A tyrosine on one strand of the target, a vesicle-associated membrane protein 7-like protein, lies where the heavy-chain loops of the starting antibody Fv converge. A helix flanks it on one side and an acidic loop on the other. All structures and binding outcomes here are computational estimates, and none has been measured.

Target sequence: MAILFAVVARSCTILAKHAWCGGNFLEVTEQILAKIPSENNKLTYSHGSYLFHYICHDRIIYLCITDDDFERSRAFSFLGEVKKRFQTTYGSRAQTALPYAMKSEFPSTLMAQM

Starting Fv: VH: QVQLVQSGAEVKKPGSSVKVSCKASGGMFLLMRISWVRQAPGQGLEWMGWIDLLIGKTNYAQKFQGRVIITADESSNTAYMELNSLKSEDTAVYYCAKKELSLIYSGGKLRVRINIIWGQGTMVTVSS VL: DIVLTQTPLSLPVSLGDQASISCRSSQSLLNSNGNNKLHWYLQKPGQSPKLLIYKASNRASGVPDRFSGSGSGTDFTLKISRVEAEDLGVYFCSQDTPNYPITFGAGTKLELK

Predicted structure:
């Protein structure tokens, strides 16, 4: 599948992440997260050779990186499922969660979508 | 916008090596996949390989496997292509190129547009 | 490796003519998401190649609408409805199918009669 990296973040604080391959995702993600406004929204934007898809809801950002061949509707379906599982497990606690607190939940959600 | 500027022309002897640089400006280097493509005089285009800075991988065409090394230096936003054990048939213009994605609204829909940014080319001449 | 065969290799035209260039692939270029991984470039003398058409039928930025691409799977066509002087040069098809090396056709030289 062409999803390369996914992250759940509060503002610029990464709560969970997963990479389907090695790479420089952390450094890139920090720069990308800084560009995302705090209002509820879902958007795609491009930078370089890649697409970034995100859902922002209640200041939690659900983001993935894809190539140009991956359908946007599939990317948002994946992020919607990640968001659903995250909200079910953590709800308001996400607002105070420590970095990477959600790591074990993220891999399970990804397997369900792959 | 993103620009790719390559090092100058080189004249090399058979058996030596050449290292061509490709400096990127106007974008985030770690989000680039940079390909190297060569063209012998009067001939078609030949893909040599790419380096992808996001995923940290290289990929080489079989013909060049073992002779080509593609690297990058993040601090200078520069990619390099090194070709070893040069032969006269390696005389060519060497290009770096990268895919650049953009988004455009058309008919009320968001569409992904592709462009390719090319370096100006570097002539490498291999002669005895 | 995926082989791309272009025909013709040379295409003499007069300005204002229609031109048609074929690219045939040794295997399907249709990706699982419905995109054909076939692209067209123009290279003018002394210049770097320029992307004209990506994914079989999409014009790149700044490419006039007299250029169109069609086809799917293994057979692709580039058409120029009215050839202009700036269109002269060598046209290449290229493919970037996942998990295969990138390859190019041998080229078609569009030149004046």
């Amino acid at each position: 599948m062409a999803i390369l990296f996914a992250v759940v973040a509060r503002s610029c604080t990464i709560l969970a992440k997963h990479a389907w391959c090695g790479g420089n995702f952390l450094e890139v993600t920090e720069q990308i997260l800084a560009k995302i406004p705090s209002e509820n929204n879902k958007l795609t934007y491009s930078h370089g050779s890649y697409l970034f898809h995100y859902i922002c809801h209640d200041r939690i950002i659900y983001l993935c990186i894809t190539d140009d061949d991956f359908e946007r509707s599939r990317a948002f379906s994946f992020l919607g499922e990640v968001k659903k599982r995250f909200q079910t497990t953590y709800g308001s606690r996400a607002q105070t969660a420590l970095p990477y607190a959600m790591k074990s939940e993220f891999p399970s959600t990804l397997m369900a979508q792959m | 916008q993103v620009q790719l500027v390559q090092s100058g022309a080189e004249v090399k002897k058979p058996g030596s090596s050449v290292k061509v640089s490709c400096k990127a400006s106007g974008g985030m280097f770690l989000l680039m996949r940079i390909s190297w493509v060569r063209q012998a005089p009067g001939q078609g285009l030949e893909w040599m390989g790419w380096i992808d800075l996001l995923i940290g991988k290289t990929n080489y065409a079989q013909k060049f496997q073992g002779r080509v090394i593609i690297t990058a230096d993040e601090s200078s936003n520069t990619a390099y292509m090194e070709l070893n054990s040069l032969k006269s048939e390696d005389t060519a213009v060497y290009y770096c190129a990268k895919k650049e994605l953009s988004l455009i609204y058309s008919g009320g829909k968001l569409r992904v547009r592709i462009n390719i940014i090319w370096g100006q080319g570097t002539m490498v001449t291999v002669s005895s | 490796d995926i082989v791309l065969t272009q025909t013709p290799l040379s295409l003499p035209v007069s300005l204002g003519d229609q031109a048609s260039i074929s690219c045939r692939s040794s295997q399907s270029l249709l990706n699982s998401n419905g995109n054909n991984k076939l692209h067209w470039y123009l290279q003018k003398p002394g210049q770097s190649p320029k992307l004209l058409i990506y994914k079989a039928s999409n014009r790149a930025s700044g490419v006039p609408d007299r250029f169109s691409g069609s086809g799917s799977g293994t057979d692709f066509t580039l058409k120029i409805s009215r050839v202009e002087a700036e269109d002269l040069g060598v046209y290449f098809c290229s493919q970037d199918t996942p998990n295969y090396p990138i390859t190019f056709g041998a080229g078609t030289k569009l030149e004046l009669k």

Numbering is sequential along each chain. Binder residues are marked VH or VL, and unmarked residues belong to the target. Each variant is compared with the parent sequence, the best design up to that point.

## Variant 1: VH Gly107Glu

VH Gly107, in CDR-H3, has no stable contact with the target. With glutamate in its place, the Fv is predicted to bind more tightly, and the substitution is carried forward. The new side chain also makes no lasting contact, and VH Glu100 stops touching Gly48, so the interface does not explain the gain.

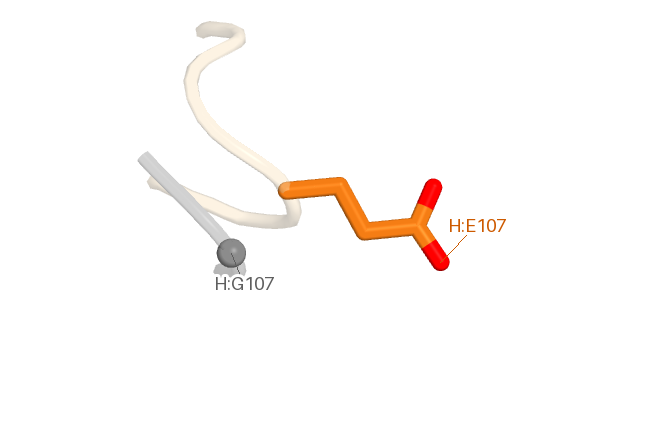
VH Gly107Glu, with the old residue gray and the new one orange; target residues, blue in these close-ups, are too distant to appear. Only one of the repeated predictions is pictured each time, with dashes for its possible hydrogen bonds; the text follows the consensus of the predictions, so the two can differ.

## Variant 2: VH Leu31Phe

In CDR-H1, VH Leu31 rests against Val28, His47 and Phe52 and forms a backbone hydrogen bond with Ser49. Predicted affinity falls sharply with phenylalanine, and the parent sequence stands. No reliable complex is obtained. A rigid ring may be too bulky for this space between helix and strand.

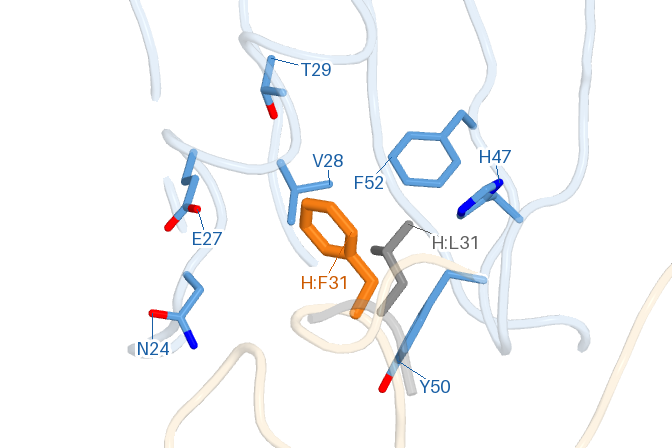
VH Leu31Phe laid onto the parent pose, near Val28, His47, Tyr50 and Phe52.

## Variant 3: VH Gly27Pro + VH Gly56Ser

VH Gly27 in CDR-H1 only grazes His47, as VH Gly56 in CDR-H2 does Gly23. Predicted affinity is essentially unchanged, and neither substitution is kept. The proline makes no persistent contact, while the serine hydrogen-bonds to Asn24 and VL Asn33 now touches Met1. These additions may be worth little, or the substitutions may offset each other.

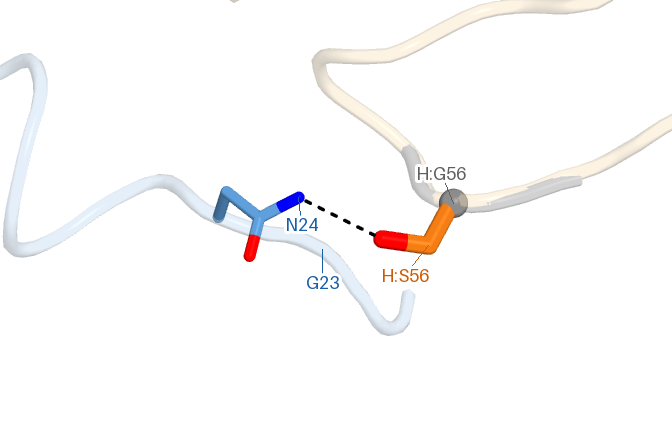
VH Gly56Ser beside Gly23 and Asn24.

## Variant 4: VH Leu30Trp + VH Leu110Ala

VH Leu30 in CDR-H1 lies against Glu27 and Val28 on the helix, and VH Leu110 in CDR-H3 against Arg72. The pair brings a large predicted loss and is discarded. The model finds no dependable binding orientation. Tryptophan could crowd the helix and alanine could give up the Arg72 contact, but their effects cannot be separated.

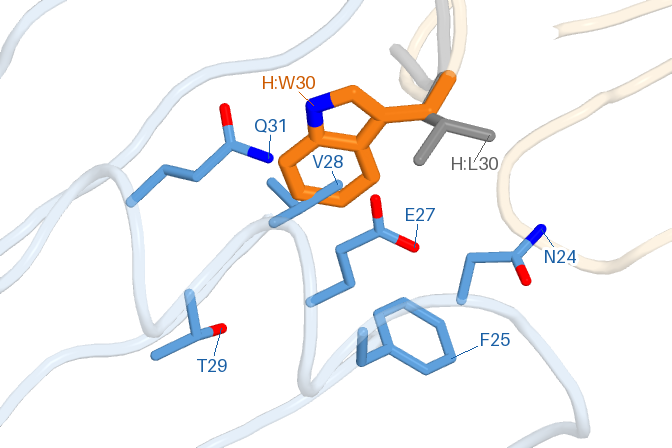
VH Leu30Trp superimposed on the parent pose, near Asn24, Glu27, Val28 and Gln31.

## Variant 5: VH Met28Trp

VH Met28, in CDR-H1, contacts Val28, Gln31 and His47, with a backbone hydrogen bond to the histidine. The tryptophan variant is predicted to bind far more weakly and is dropped. Its placement on the target is uncertain. Flexible methionine can probably follow a surface that a broad indole ring cannot.

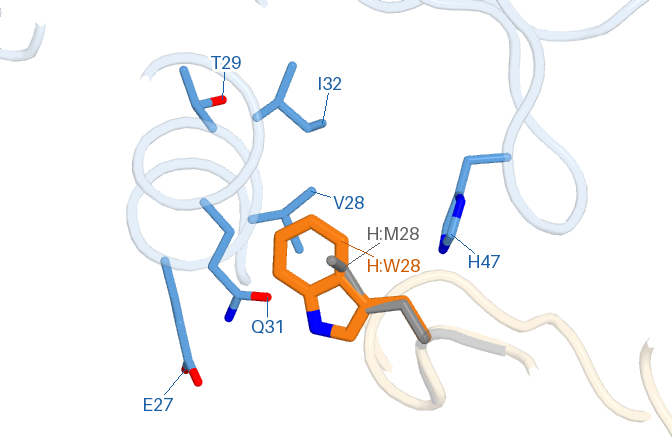
VH Met28Trp laid onto the parent pose, near Val28, Gln31, Ile32 and His47.

## Variant 6: VH Leu101Asn

VH Leu101 in CDR-H3 nestles against Ser49, Tyr50, Leu51 and Asp68 and makes backbone hydrogen bonds with Ser46 and Gly48. Asparagine is expected to hurt badly, so leucine stays. No trustworthy pose emerges. The two residues are similar in size, which suggests that nonpolar character matters here: an amide is costly to bury without suitable hydrogen-bond partners.

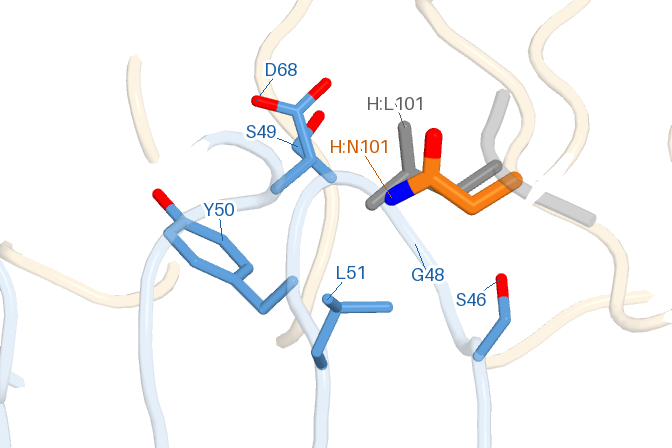
VH Leu101Asn among Ser46, Gly48, Ser49, Tyr50, Leu51 and Asp68.

## Variant 7: VH Leu110Glu

The leucine at VH position 110 offers Arg72 only nonpolar contact. Predicted affinity rises with glutamate, which joins the parent sequence. The new side chain still lies along Arg72 and adds a salt bridge to it, the likely source of the gain. Elsewhere, VH Asp52 gains packing against Tyr50 and VL Asn33 against Met1, while VH Ile55 leaves Cys21.

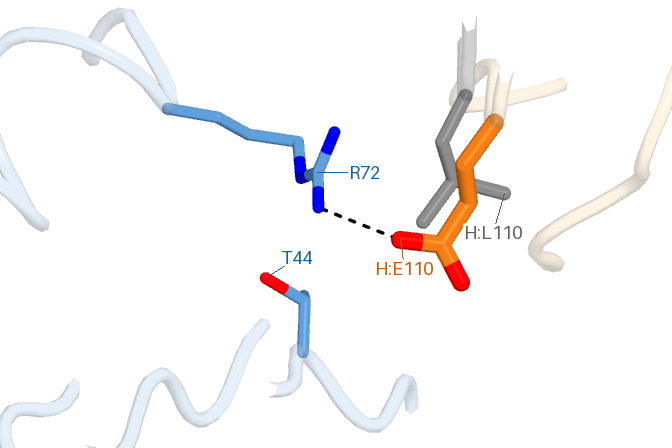
VH Leu110Glu with Thr44 and Arg72.

## Variant 8: VH Leu31Ala + VH Gly56Arg

In this parent sequence, VH Leu31 touches Val28, His47, Tyr50 and Phe52 and bonds to the Ser49 backbone, while VH Gly56 has no consistent partner. The combination yields a predicted gain, and both substitutions are retained.

Alanine keeps only the His47 contact and the Ser49 bond. Arginine lies across Gly23 and Asn24, hydrogen-bonds to Asn24 and forms a salt bridge with Glu27. VH Met28 also reaches Ile32 and VH Ile55 reaches Phe25, although VH Leu30 loses Val28 and VH Leu101 loses its Gly48 bond. The charge pairing may help, as may reduced crowding at VH position 31, but neither substitution is tested alone.

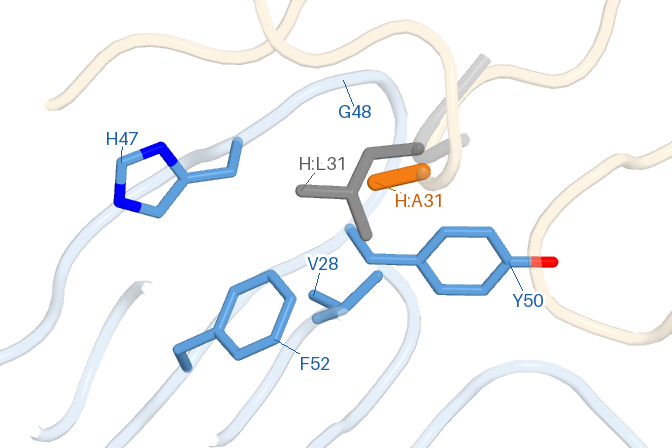
VH Leu31Ala near Val28, His47, Gly48, Tyr50 and Phe52.

## Variant 9: VH Leu54Ser

VH Leu54, in CDR-H2, sits among Phe25, Val28 and Tyr50, with its backbone bonded to that of Asn24. Serine causes a steep predicted loss and is not adopted. It preserves these contacts except the one with Val28. VH Arg56 loses its Asn24 hydrogen bond, and VH Leu30 touches Glu27. A short polar side chain probably leaves this hydrophobic pocket underfilled.

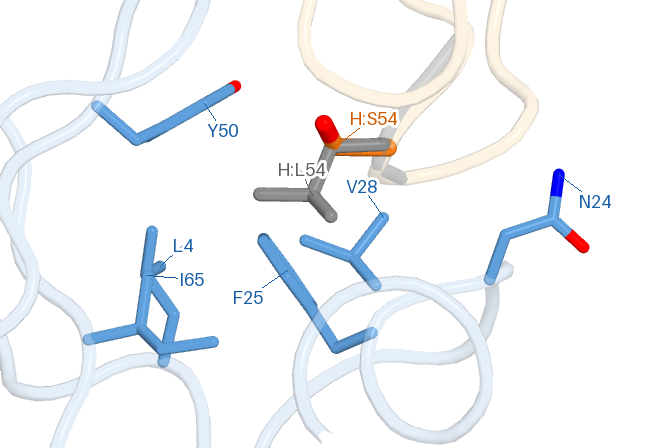
VH Leu54Ser with Leu4, Asn24, Phe25, Val28, Tyr50 and Ile65.

## Variant 10: VH Leu54Tyr + VL Lys55His

This variant replaces the same pocket leucine along with VL Lys55 in CDR-L2, which forms salt bridges with Asp68 and Asp69 and a hydrogen bond to the Asp68 backbone. It is predicted to bind more weakly, and the parent sequence remains.

Tyrosine keeps the leucine's partners and extends to Leu4, Phe52 and Ile65. Histidine, shorter than lysine and mostly neutral, has no steady contact, and VL Lys37 stops packing against Asp69. Lost charge pairing may outweigh a fuller pocket, though the tyrosine's own effect is unknown.

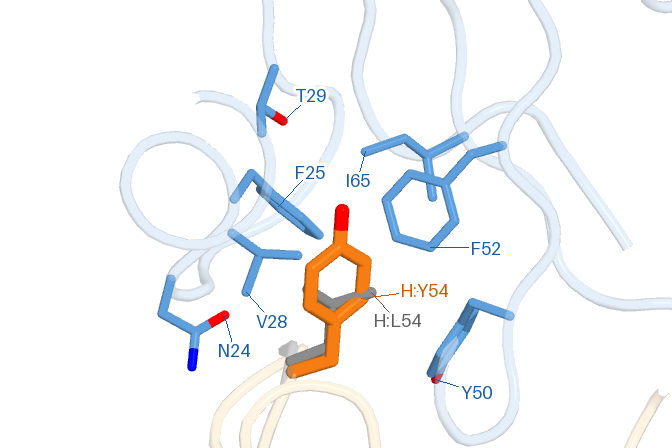
VH Leu54Tyr near Phe25, Val28, Tyr50, Phe52 and Ile65.

## Variant 11: VH Met28Gln

VH Met28 now lies against Val28, Gln31, Ile32 and His47. With glutamine, predicted affinity drops substantially, so methionine is kept. The glutamine finds no stable partner and the Fv shifts. VH Phe29 and VH Leu101 pick up contacts, but backbone hydrogen bonds to Ser49 and Asn24 are lost. Given the tryptophan result, this site seems to need a side chain both slender and nonpolar.

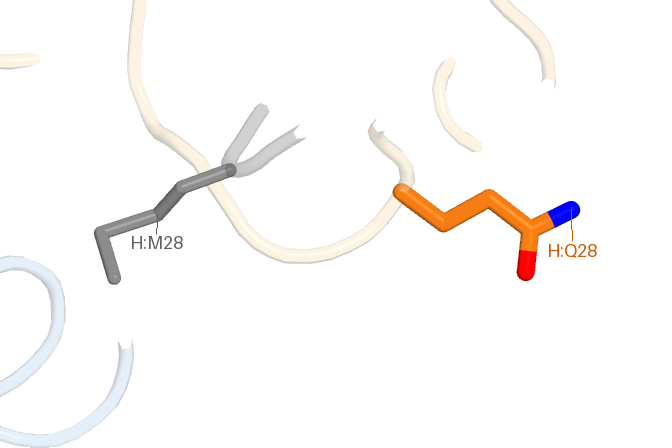
VH Met28Gln, with the parent Fv laid onto the variant's pose and no target residue near enough to draw.

## Variant 12: VH Ile55Ser + VL Asn33Tyr

VH Ile55 in CDR-H2 touches Cys21 and Phe25, and VL Asn33 in CDR-L1 hydrogen-bonds to the Asp69 backbone. Together the substitutions are expected to hurt, and neither is carried forward. Serine merely brushes Gly22 and Gly23, while tyrosine trades the hydrogen bond for packing against Ala2, Asp69 and Phe70. VL Asn31 gains a bond to Asp69, but VH Glu74 comes close to the like-charged Glu27. Lost hydrophobic contact at Phe25 is one plausible cause, though either substitution could be responsible.

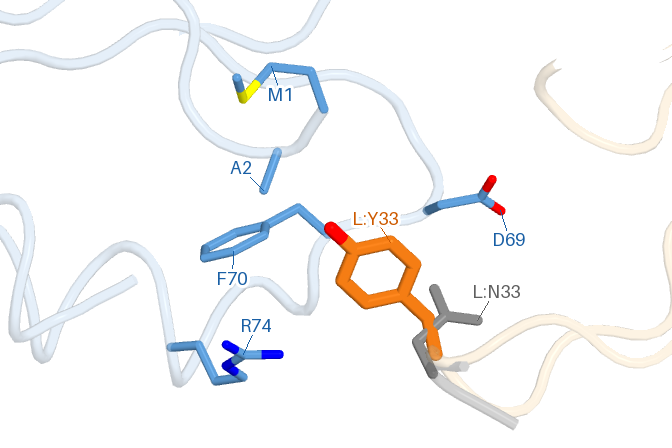
VL Asn33Tyr near Met1, Ala2, Asp69 and Phe70.

## Variant 13: VH Leu54Val

Here VH Leu54, lodged among Phe25, Val28 and Tyr50, is shortened but stays nonpolar. The Fv is predicted to bind much more weakly, and the variant is set aside. Like serine, valine keeps Phe25, Tyr50 and the Asn24 bond but misses Val28. The pose shifts, giving CDR-H3 new strand contacts while CDR-H1 loses its bonds to Ser49. Hydrophobicity alone appears insufficient without the length to reach Val28.

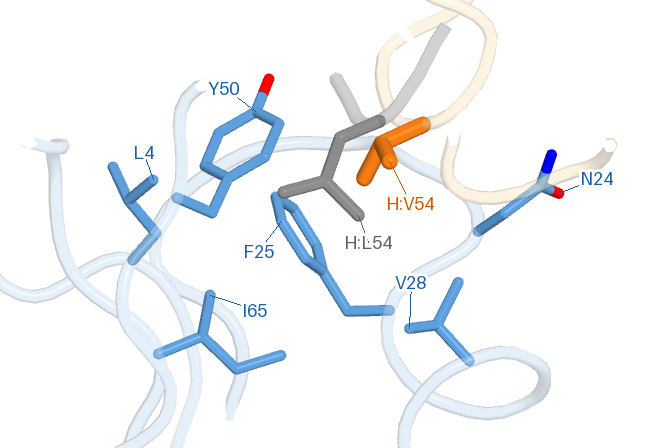
VH Leu54Val with Leu4, Asn24, Phe25, Val28, Tyr50 and Ile65.

## Variant 14: VL Asn33Asp

The substitution puts a negative charge on VL Asn33, which hydrogen-bonds to the Asp69 backbone. Predicted affinity holds about level, and the parent sequence is retained. The aspartate loses that bond and sits near the like charge of Asp69. VL Lys37 loses its packing on Asp69, and VL Lys55 its hydrogen bond to Asp68. Both lysines keep their salt bridges, which may explain the tolerance.

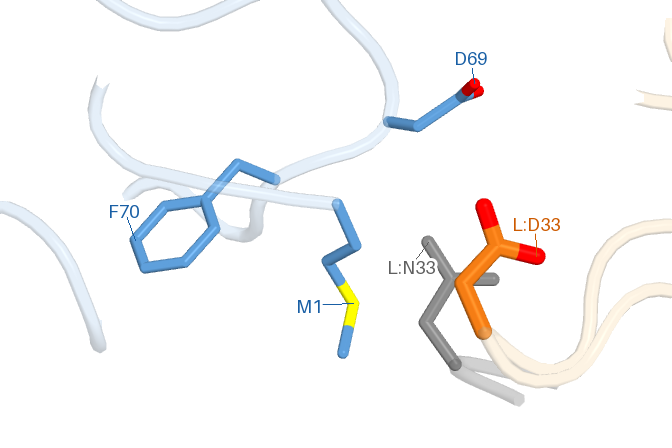
VL Asn33Asp beside Met1, Asp69 and Phe70.

## What the predictions favor

The best design is variant 8, which carries VH Leu31Ala + VH Gly56Arg + VH Gly107Glu + VH Leu110Glu. It has a confidently modelled interface and is predicted to bind far more tightly than the starting Fv.

Final Fv: VH: QVQLVQSGAEVKKPGSSVKVSCKASGGMFLAMRISWVRQAPGQGLEWMGWIDLLIRKTNYAQKFQGRVIITADESSNTAYMELNSLKSEDTAVYYCAKKELSLIYSEGKERVRINIIWGQGTMVTVSS VL: DIVLTQTPLSLPVSLGDQASISCRSSQSLLNSNGNNKLHWYLQKPGQSPKLLIYKASNRASGVPDRFSGSGSGTDFTLKISRVEAEDLGVYFCSQDTPNYPITFGAGTKLELK

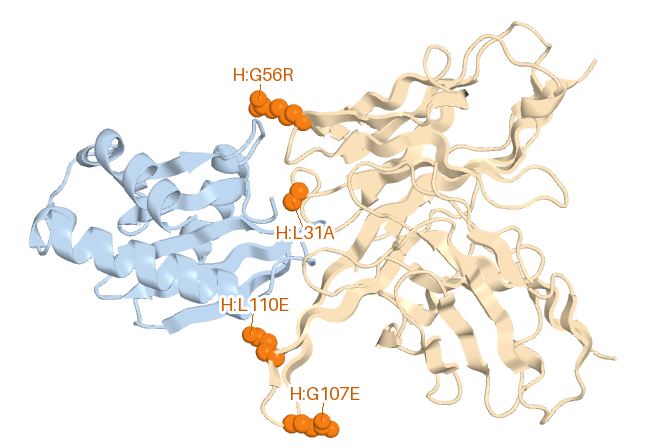
The final complex, with the target pale blue, the Fv pale orange and the substituted side chains as orange spheres.

The predictions favor a closely fitted nonpolar core: slender VH Met28 against Val28 and Ile32, VH Leu54 reaching Val28 between Phe25 and Tyr50, and VH Leu101 against Tyr50 and Leu51. VH position 31 keeps its backbone bond to Ser49 with either leucine or alanine.

Around this core, they favor complementary charges. VH Glu110 opposite Arg72 has the most direct support. VH Arg56 opposite Glu27 and VL Lys55 at Asp68 and Asp69 fit the pattern, but the evidence for them comes from paired substitutions. The main things to avoid are bulky rings at VH positions 28 and 31, polar replacements for the core residues, and a side chain at VH position 54 too short to fill its pocket.